The starting design is a nanobody of 118 residues, modelled against a DUF6873 domain-containing protein from Clostridia.

Target sequence: MKHCLVDSRISEVELKELYKLGIEAVLCPKCQNLYDAISSHPDIQVFQLNKNHLIVQNQLDDHLLKKLKSLGKKISFSTNSLSNKYPHDIILNCFILGELFIHNIKYSDSKIVELLPENTRKIHVNQGYSKCSTAIVNDKAVITSDPSIAKALSIEKVDVLYLPPGDIILEGMNYGFIGGSCGLLDSKNIAFFGNLDKYIYGREVKAFLKKHKLSWHSLSNGKLIDRGSILML

Starting nanobody: QVQLQESGGGLVQAGGSLRLSCAGSGRTFSELNMAWFRQAPGKEREFVSSISGGDGSTVYRDSVKGRFTIARDNAANAVYLQMNSLKPEDTAVYYCAAPVGWRRRFYWGQGTQVTVSS

Folding the sequences together gives this model.
């Protein structure tokens, strides 16, 4: 049984769909220092340096920390603490794409920068919610709602589907981010918190996923919800 | 607390040009991604163009690429949409928008009508 890290507010329907895919959910609990809408989002509290090494916010819940270690993960702690004021909530909201590291470099936590392999190319983008804004399809293909990310990755010869923000639920807010509404399960499968048939750009997403030979899985039948992504452990 | 107001709409013959302006308020205008959307009668609001805060990177809907240009003037707290080679299918109410990620809010102007006659 594979494991993933997901927002603790995940529904029973979504949990059942993950289980059918052979995936047991590990729940990311609320962080008291974050505002309610994102307080349990794994893409805010955890950065996956590689398959076996996580950099986590320095006040990570003790139960989650023990669980991650029991799954064989090496843990490093962020230098700075999360808080509910931008940019202190996005210090871990970076992503790796092949040998590229993408973030607003001014705000990346210093522990991440310290631990990146020396040959990693750091790509500066204006968007601090870099992982939130970006659905990773493979090392050469992404969907993003941010023009700075779209331009930077296009220069790097990444296949980029730009979709404007909107039509994604984040409870208590006007909208959520596309990257937080989904996550790669493996090289051929991506899961969504919701159904692409209920998303205004669902046809464009399906076409892009087919182009890159990915299957998609709806974890529920509703509109897309930003739950801070799915992090496969 | 971002307020946006569009201007520059009107009636124009096909093949003509218009320049839309969006006046913004707020101290963080230069940091905001800004966008234009449009809505024709009976249709859903659709994306036209976006320009990033900071580096000024632009994105265009395919049907307007090469005809429309988005630009910003941060000293004036303004965003512009230069629309050339206008077609009747460009007829719509055009909205300026700011999707402010750190607040998870979409701020909208009231819209300006563009009508392209054949």
């Amino acid at each position: 049984m594979k494991h993933c890290l997901v927002d603790s507010r995940i529904s029973e329907v979504e949990l059942k769909e993950l289980y059918k895919l052979g995936i047991e959910a590990v729940l990311c609990p609320k962080c008291q220092n974050l505002y309610d809408a994102i307080s349990s989002h794994p893409d805010i509290q955890v950065f996956q340096l590689n398959k076996n090494h996580l950099i986590v916010q320095n006040q990570l819940d003790d139960h989650l920390l023990k669980k991650l270690k029991s799954l064989g993960k090496k843990i490093s702690f962020s230098t700075n603490s999360l808080s509910n004021k931008y940019p202190h909530d996005i210090i871990l909201n970076c992503f790796i794409l092949g040998e590229l590291f993408i973030h607003n470099i001014k705000y990346s936590d210093s522990k991440i920068v310290e631990l990146l392999p020396e040959n990693t190319r750091k790509i500066h983008v204006n968007q601090g919610y870099s992982k939130c804004s970006t659905a990773i399809v493979n090392d050469k293909a992404v969907i993003t709602s941010d023009p700075s990310i779209a331009k930077a990755l296009s220069i790097e010869k990444v296949d980029v589907l730009y979709l404007p923000p909107g039509d994604i639920i984040l409870e208590g807010m006007n909208y959520g981010f596309i990257g937080g509404s989904c996550g790669l399960l493996d090289s051929k499968n991506i899961a969504f918190f919701g159904n692409l048939d209920k998303y205004i750009y669902g046809r464009e997403v399906k076409a892009f996923l087919k182009k890159h030979k990915l299957s998609w899985h709806s974890l529920s039948n509703g509109k897309l919800i930003d739950r801070g992504s799915i992090l496969m452990l | 607390q971002v307020q946006l107001q569009e201007s520059g709409g009107g009636l124009v013959q096909a093949g003509g040009s218009l320049r839309l302006s969006c006046a913004g308020s707020g101290r963080t205008f230069s940091e905001l991604n800004m966008a234009w959307f449009r809505q024709a009668p009976g249709k859903e609001r659709e994306f036209v163009s976006s320009i990033s805060g900071g580096d000024g990177s632009t994105v265009y809907r395919d049907s307007v690429k090469g005809r429309f240009t988005i630009a910003r003037d941060n000293a004036a707290n303004a965003v512009y949409l230069q629309m050339n080679s206008l077609k009747p299918e460009d007829t719509a109410v055009y909205y300026c928008a700011a999707p402010v990620g750190w607040r998870r809010r979409f701020y909208w102007g009231q819209g300006t009508q563009v009508t392209v006659s054949s």

Residues are numbered sequentially along each chain, not by an antibody scheme. Every structure and binding outcome here is a computational prediction, and none has been measured.

The nanobody sits mostly on target loops. Its CDR2 lies against a helix carrying the target's Pro147, Ser148 and Lys151, while Asn33 in CDR1 hydrogen-bonds to the target's Asp146. Two framework residues, Phe37 and Phe47, cover the target's Pro164, with Phe47 also reaching Tyr162. CDR3 spreads over a largely aromatic and nonpolar patch that includes the target's Tyr129, Tyr175 and Phe177. Each round makes one or two swaps in the baseline, the best design so far.

## Round 1: Val59Leu

Val59Leu comes out far behind in the prediction. In the baseline, this CDR2 valine rests against the target's Pro147 and Tyr162, but the leucine variant has no reliable docked position. Both side chains are hydrophobic, so shape is the likely problem: leucine reaches farther and branches later, which may not suit a snug site. Val59 stays.

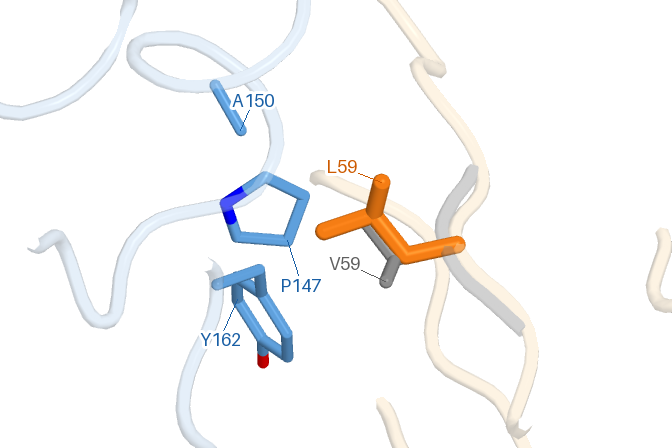
Val59Leu overlaid on the baseline pose near target Pro147, Ala150 and Tyr162, with the old side chain gray, the new one orange and target residues blue. Each close-up shows one of several predicted models, with close polar atoms joined by dashes; only those that persist from model to model count as bonds in the text.

## Round 2: Arg104Tyr

Arg104Tyr is expected to hurt binding badly. The CDR3 arginine lies against the target's Tyr129, Leu170, Met173 and Phe177, and its backbone hydrogen-bonds to that of Asn174. With tyrosine, the model cannot place the nanobody with confidence. Arginine's long, flexible chain can probably thread between these residues in a way that a rigid ring cannot, so it is kept.

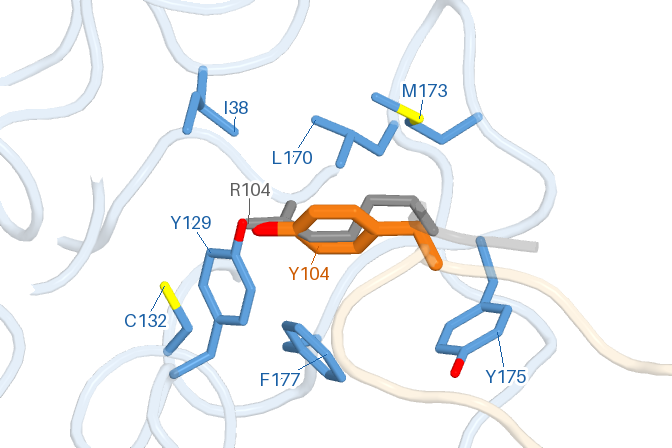
Arg104Tyr, with target residues including Tyr129, Leu170, Met173, Tyr175 and Phe177.

## Round 3: Gly53Pro + Arg105Leu

The pair Gly53Pro + Arg105Leu underperforms by a wide margin in silico. The binder's Gly53 makes a backbone hydrogen bond to the target's Asn126, and Arg105 leans on the target's Asn174. The variant yields no trustworthy complex. Proline restricts the backbone and has no amide hydrogen, so it could upset CDR2, but this round cannot separate its effect from the leucine's. Neither is adopted.

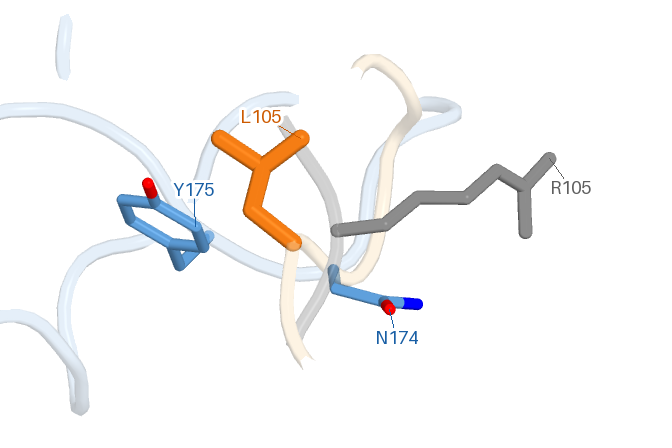
Arg105Leu overlaid on the baseline pose, beside target Asn174 and Tyr175.

## Round 4: Ser57Asn

With Ser57Asn, the design falls well behind in the prediction. The serine, in CDR2, touches Pro147 and Lys151 on the target helix, whereas the asparagine variant's placement is uncertain. A plausible reading is that there is too little room here for the larger amide side chain. The baseline is unchanged.

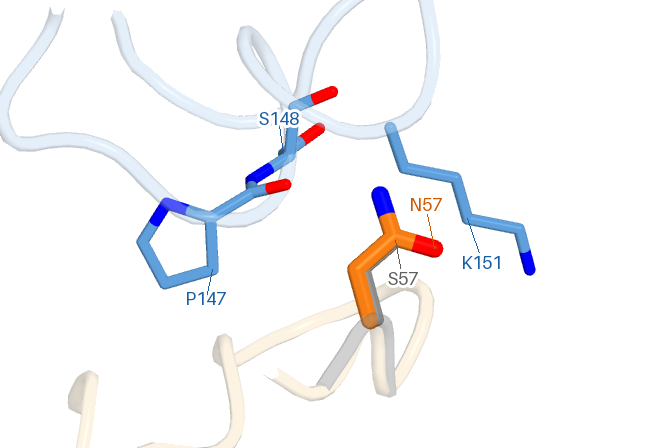
Ser57Asn overlaid on the baseline pose, with target Pro147, Ser148 and Lys151.

## Round 5: Ser52Gln

Ser52Gln is also expected to do serious harm. The binder's Ser52 sits against the target's Pro147 and Ser148, and lengthening it leaves no dependable binding pose. Glutamine may push CDR2 away from the helix, a cost its capacity for hydrogen bonding would not repay. The serine remains.

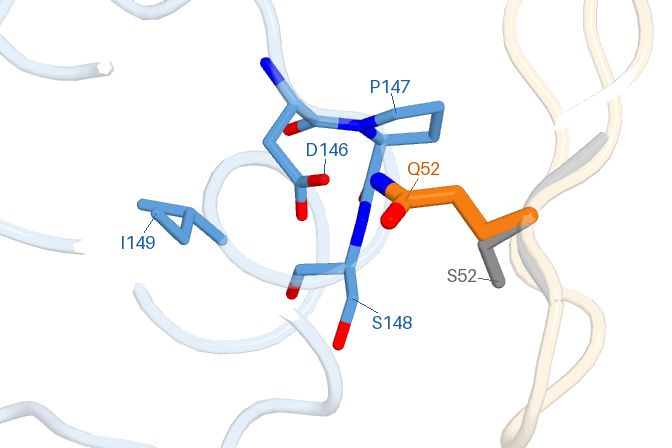
Ser52Gln overlaid on the baseline pose, next to target Asp146, Pro147, Ser148 and Ile149.

## Round 6: Ser57Ala

Ser57Ala comes out ahead in the prediction. Alanine keeps the contact with the target's Lys151 and gives up the one with Pro147, so the gain does not come from added contacts. The serine had no hydrogen bond to the target, and a methyl group may simply sit more comfortably against the hydrocarbon part of the lysine. Together with the asparagine result, this suggests that position 57 prefers something small. Ala57 joins the baseline.

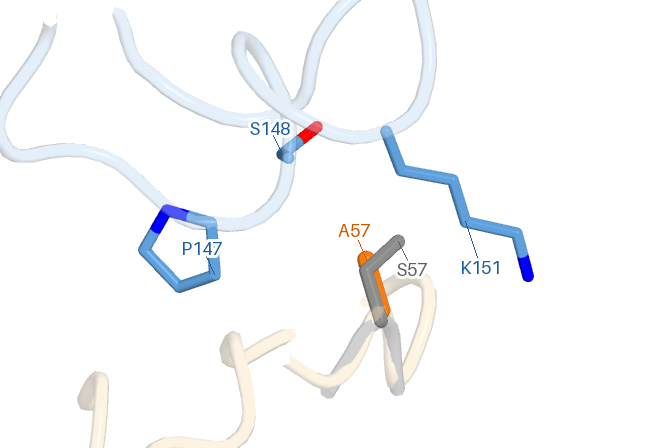
Ser57Ala, with target Pro147, Ser148 and Lys151.

## Round 7: Glu31Tyr + Gly101Tyr

Glu31Tyr + Gly101Tyr heavily underperforms the new baseline in silico. In CDR1, Glu31 only grazes the target's Asn126, and its replacement finds no consistent partner. In CDR3, Gly101 brushes the target's Tyr129, Tyr175 and Phe177, while Tyr101 presses against Gln127, Tyr129 and Phe177.

That extra packing looks attractive, and the contacts do not explain the drop. A ring at 101 might strain the loop, or losing the charge at 31 might matter. Both swaps are discarded.

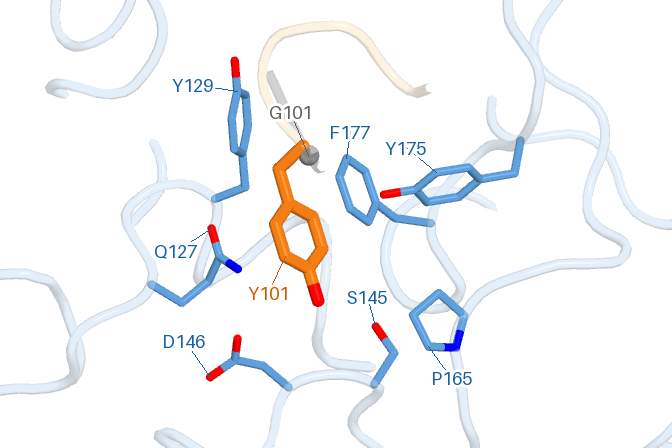
Gly101Tyr among target residues including Gln127, Tyr129, Tyr175 and Phe177.

## Round 8: Asp55Ser + Arg105Asn

The prediction puts Asp55Ser + Arg105Asn far behind. The baseline's Asp55 hydrogen-bonds to the target's Ser148, and its Arg105 touches Asn174. After the swaps, no convincing arrangement of the two proteins emerges. A shorter, uncharged serine may be unable to replace the aspartate's bond, though the change at 105 could also contribute. The baseline holds.

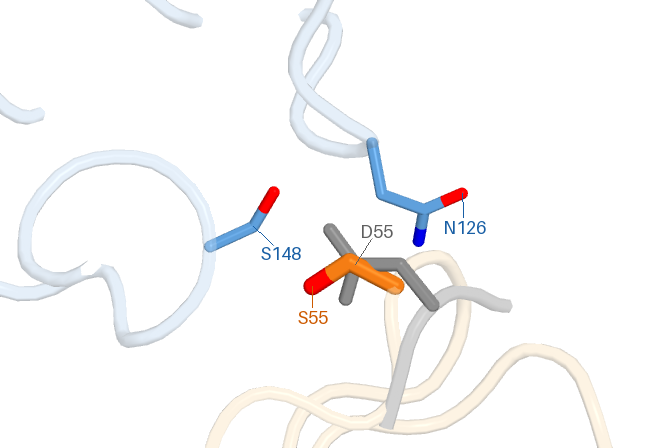
Asp55Ser overlaid on the baseline pose, near target Asn126 and Ser148.

## Round 9: Arg105Thr

Arg105Thr comes out about level in the prediction. Threonine keeps the contact with the target's Asn174 and adds a hydrogen bond to it, with no net benefit. Arginine's length and charge therefore seem dispensable here. That casts some suspicion on the CDR2 swaps in rounds 3 and 8, although leucine and asparagine at 105 have not been tested alone. Arg105 is retained.

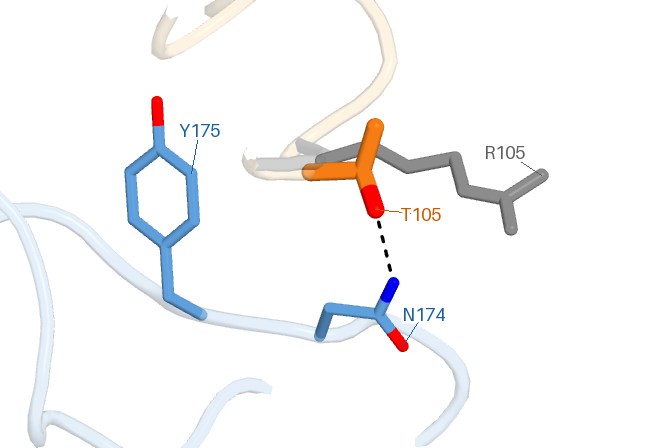
Arg105Thr, beside target Asn174 and Tyr175.

## Round 10: Pro99Tyr + Phe106Pro

Pro99Tyr + Phe106Pro is expected to make little difference. Tyr99 rests on the target's Pro165, as the proline did. Pro106 gives up the phenylalanine's packing against Pro165 and Tyr175 and only skims Asn174.

The rest of the interface shifts too. The binder's Trp102 moves from the target's Tyr86 to Ile38 and Leu170, and Ala57 picks up Ser148. Meanwhile, Asn33 loses its bond to the target's Asp146, and Arg104 loses contact with Tyr129. Gains and losses appear to cancel, and the pair is not carried forward.

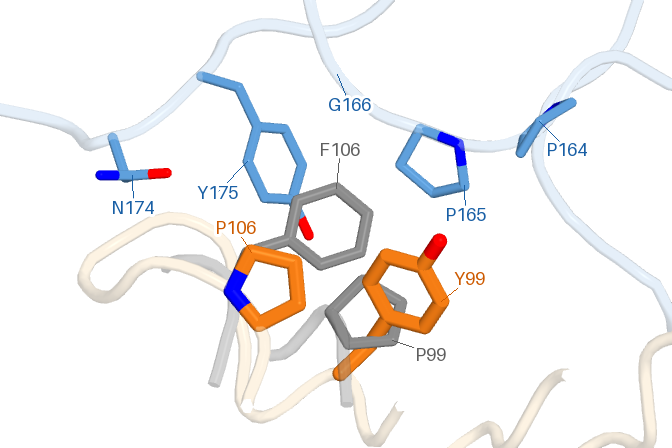
Pro99Tyr + Phe106Pro, with target residues including Pro164, Pro165, Asn174 and Tyr175.

## Round 11: Gly54Leu

In silico, Gly54Leu underperforms severely. This CDR2 glycine makes only glancing contact with the target's Asn126, yet the leucine variant cannot be docked reliably. The loop may need a backbone shape that glycine adopts easily, or there may be no space for a bulky side chain. Gly54 stays, a reminder that a light contact need not mean a position is free to change.

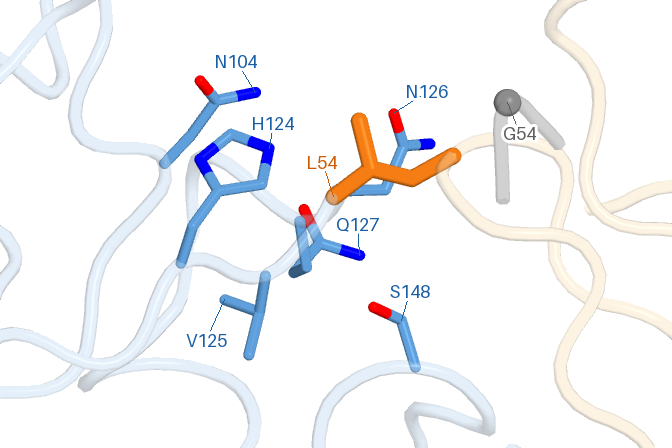
Gly54Leu overlaid on the baseline pose, near target residues including Asn126, Gln127 and Ser148.

## Round 12: Gly101Ser + Phe106Leu

Gly101Ser + Phe106Leu outperforms the baseline in silico. Where the glycine had only faint contacts, Ser101 hydrogen-bonds to the target's Gln127 and nestles against Tyr129 and Phe177. Leu106 keeps the phenylalanine's contact with the target's Tyr175, loses Pro165, and makes a backbone hydrogen bond to Asn174, a bond also seen in the starting design.

Serine may fill a small gap without the bulk of the tyrosine in round 7, but neither swap can be credited alone. Both enter the baseline.

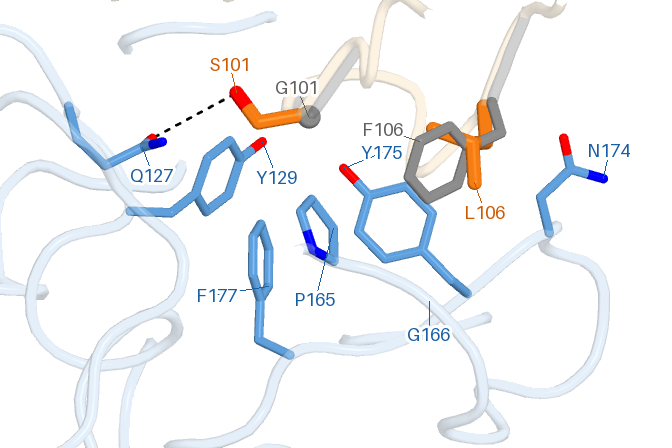
Gly101Ser + Phe106Leu, with target residues including Gln127, Tyr129, Asn174, Tyr175 and Phe177.

## Round 13: Pro99Asp

Pro99Asp is expected to help. The proline lies against the target's Pro165 and Tyr175, while aspartate leaves Pro165 and both touches and hydrogen-bonds to Tyr175. A carboxylate is a good acceptor for a tyrosine hydroxyl, which may account for the gain.

Nearby, the binder's Arg104 gains contact with Tyr175, and Leu106 takes over packing against Pro165 while losing its backbone bond to Asn174. Asp99 is carried forward.

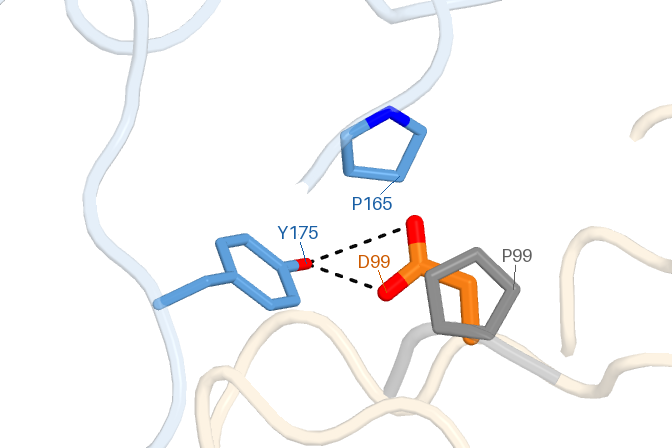
Pro99Asp, with target Pro165 and Tyr175.

## Round 14: Asn33Tyr

Asn33Tyr lands far behind in the prediction. The asparagine hydrogen-bonds to the target's Asp146 and touches Pro147, and tyrosine keeps only the Pro147 contact. In CDR2, Ala57 gains Pro147 while Ser52 loses Ser148. Round 10 also lost the Asp146 bond without an overall penalty, so the ring's bulk may matter as much as the missing bond. Asn33 is kept.

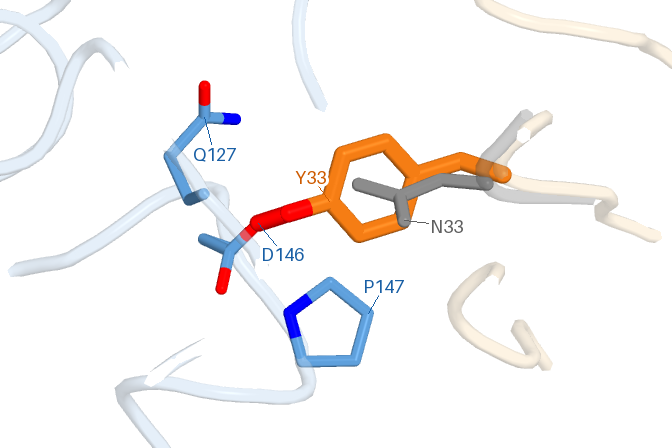
Asn33Tyr, with target Gln127, Asp146 and Pro147.

## What this target wants

The best design is the one from round 13, which carries Ser57Ala + Pro99Asp + Gly101Ser + Phe106Leu. It comes out far ahead of the start in the prediction, with a confidently modelled interface.

Final nanobody: QVQLQESGGGLVQAGGSLRLSCAGSGRTFSELNMAWFRQAPGKEREFVSSISGGDGATVYRDSVKGRFTIARDNAANAVYLQMNSLKPEDTAVYYCAADVSWRRRLYWGQGTQVTVSS

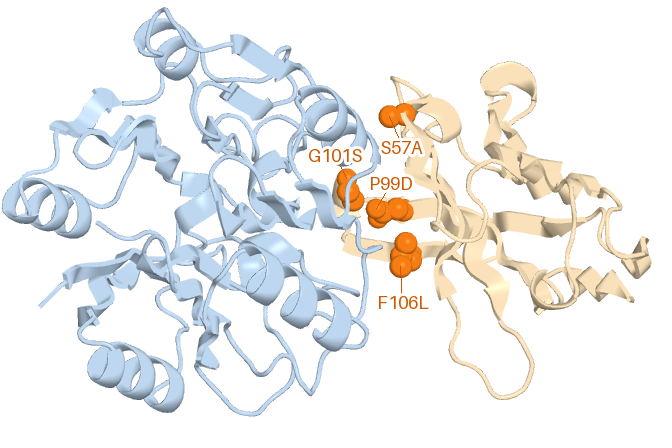
The whole final complex, with the target pale blue, the binder pale orange and side chains that differ from the start as orange spheres.

Around the target's Asp146 to Lys151, the predictions favor compact binder side chains: Asn33, Ser52, Gly54, Ala57 and Val59. Enlarging any one of them is predicted to hurt badly. Gly53 and Asp55 supply hydrogen bonds to the target's Asn126 and Ser148 and look worth keeping, though they were changed only in pairs. The framework's Phe37 and Phe47 provide aromatic cover for the target's Pro164 but were never varied.

In CDR3, the predictions favor a long, flexible arginine at 104. In the final model it lies against the target's Tyr129, Leu170, Met173, Tyr175 and Phe177, hydrogen-bonds to Tyr35 and Tyr129, and pairs its backbone with Asn174 and Tyr175. Position 99 benefits from an acceptor for the target's Tyr175, and the untested Trp102 rests on Tyr86 and Tyr129. Small, polar Ser101 and hydrophobic Leu106 are favored as a pair, although Ser101's contacts are not prominent in the final model. Position 105 accepts threonine as readily as arginine.

Above all, the predictions argue against adding bulk near the target helix or putting a rigid ring at 104. They lean toward modest side chains that fit the available space and pair with nearby polar groups.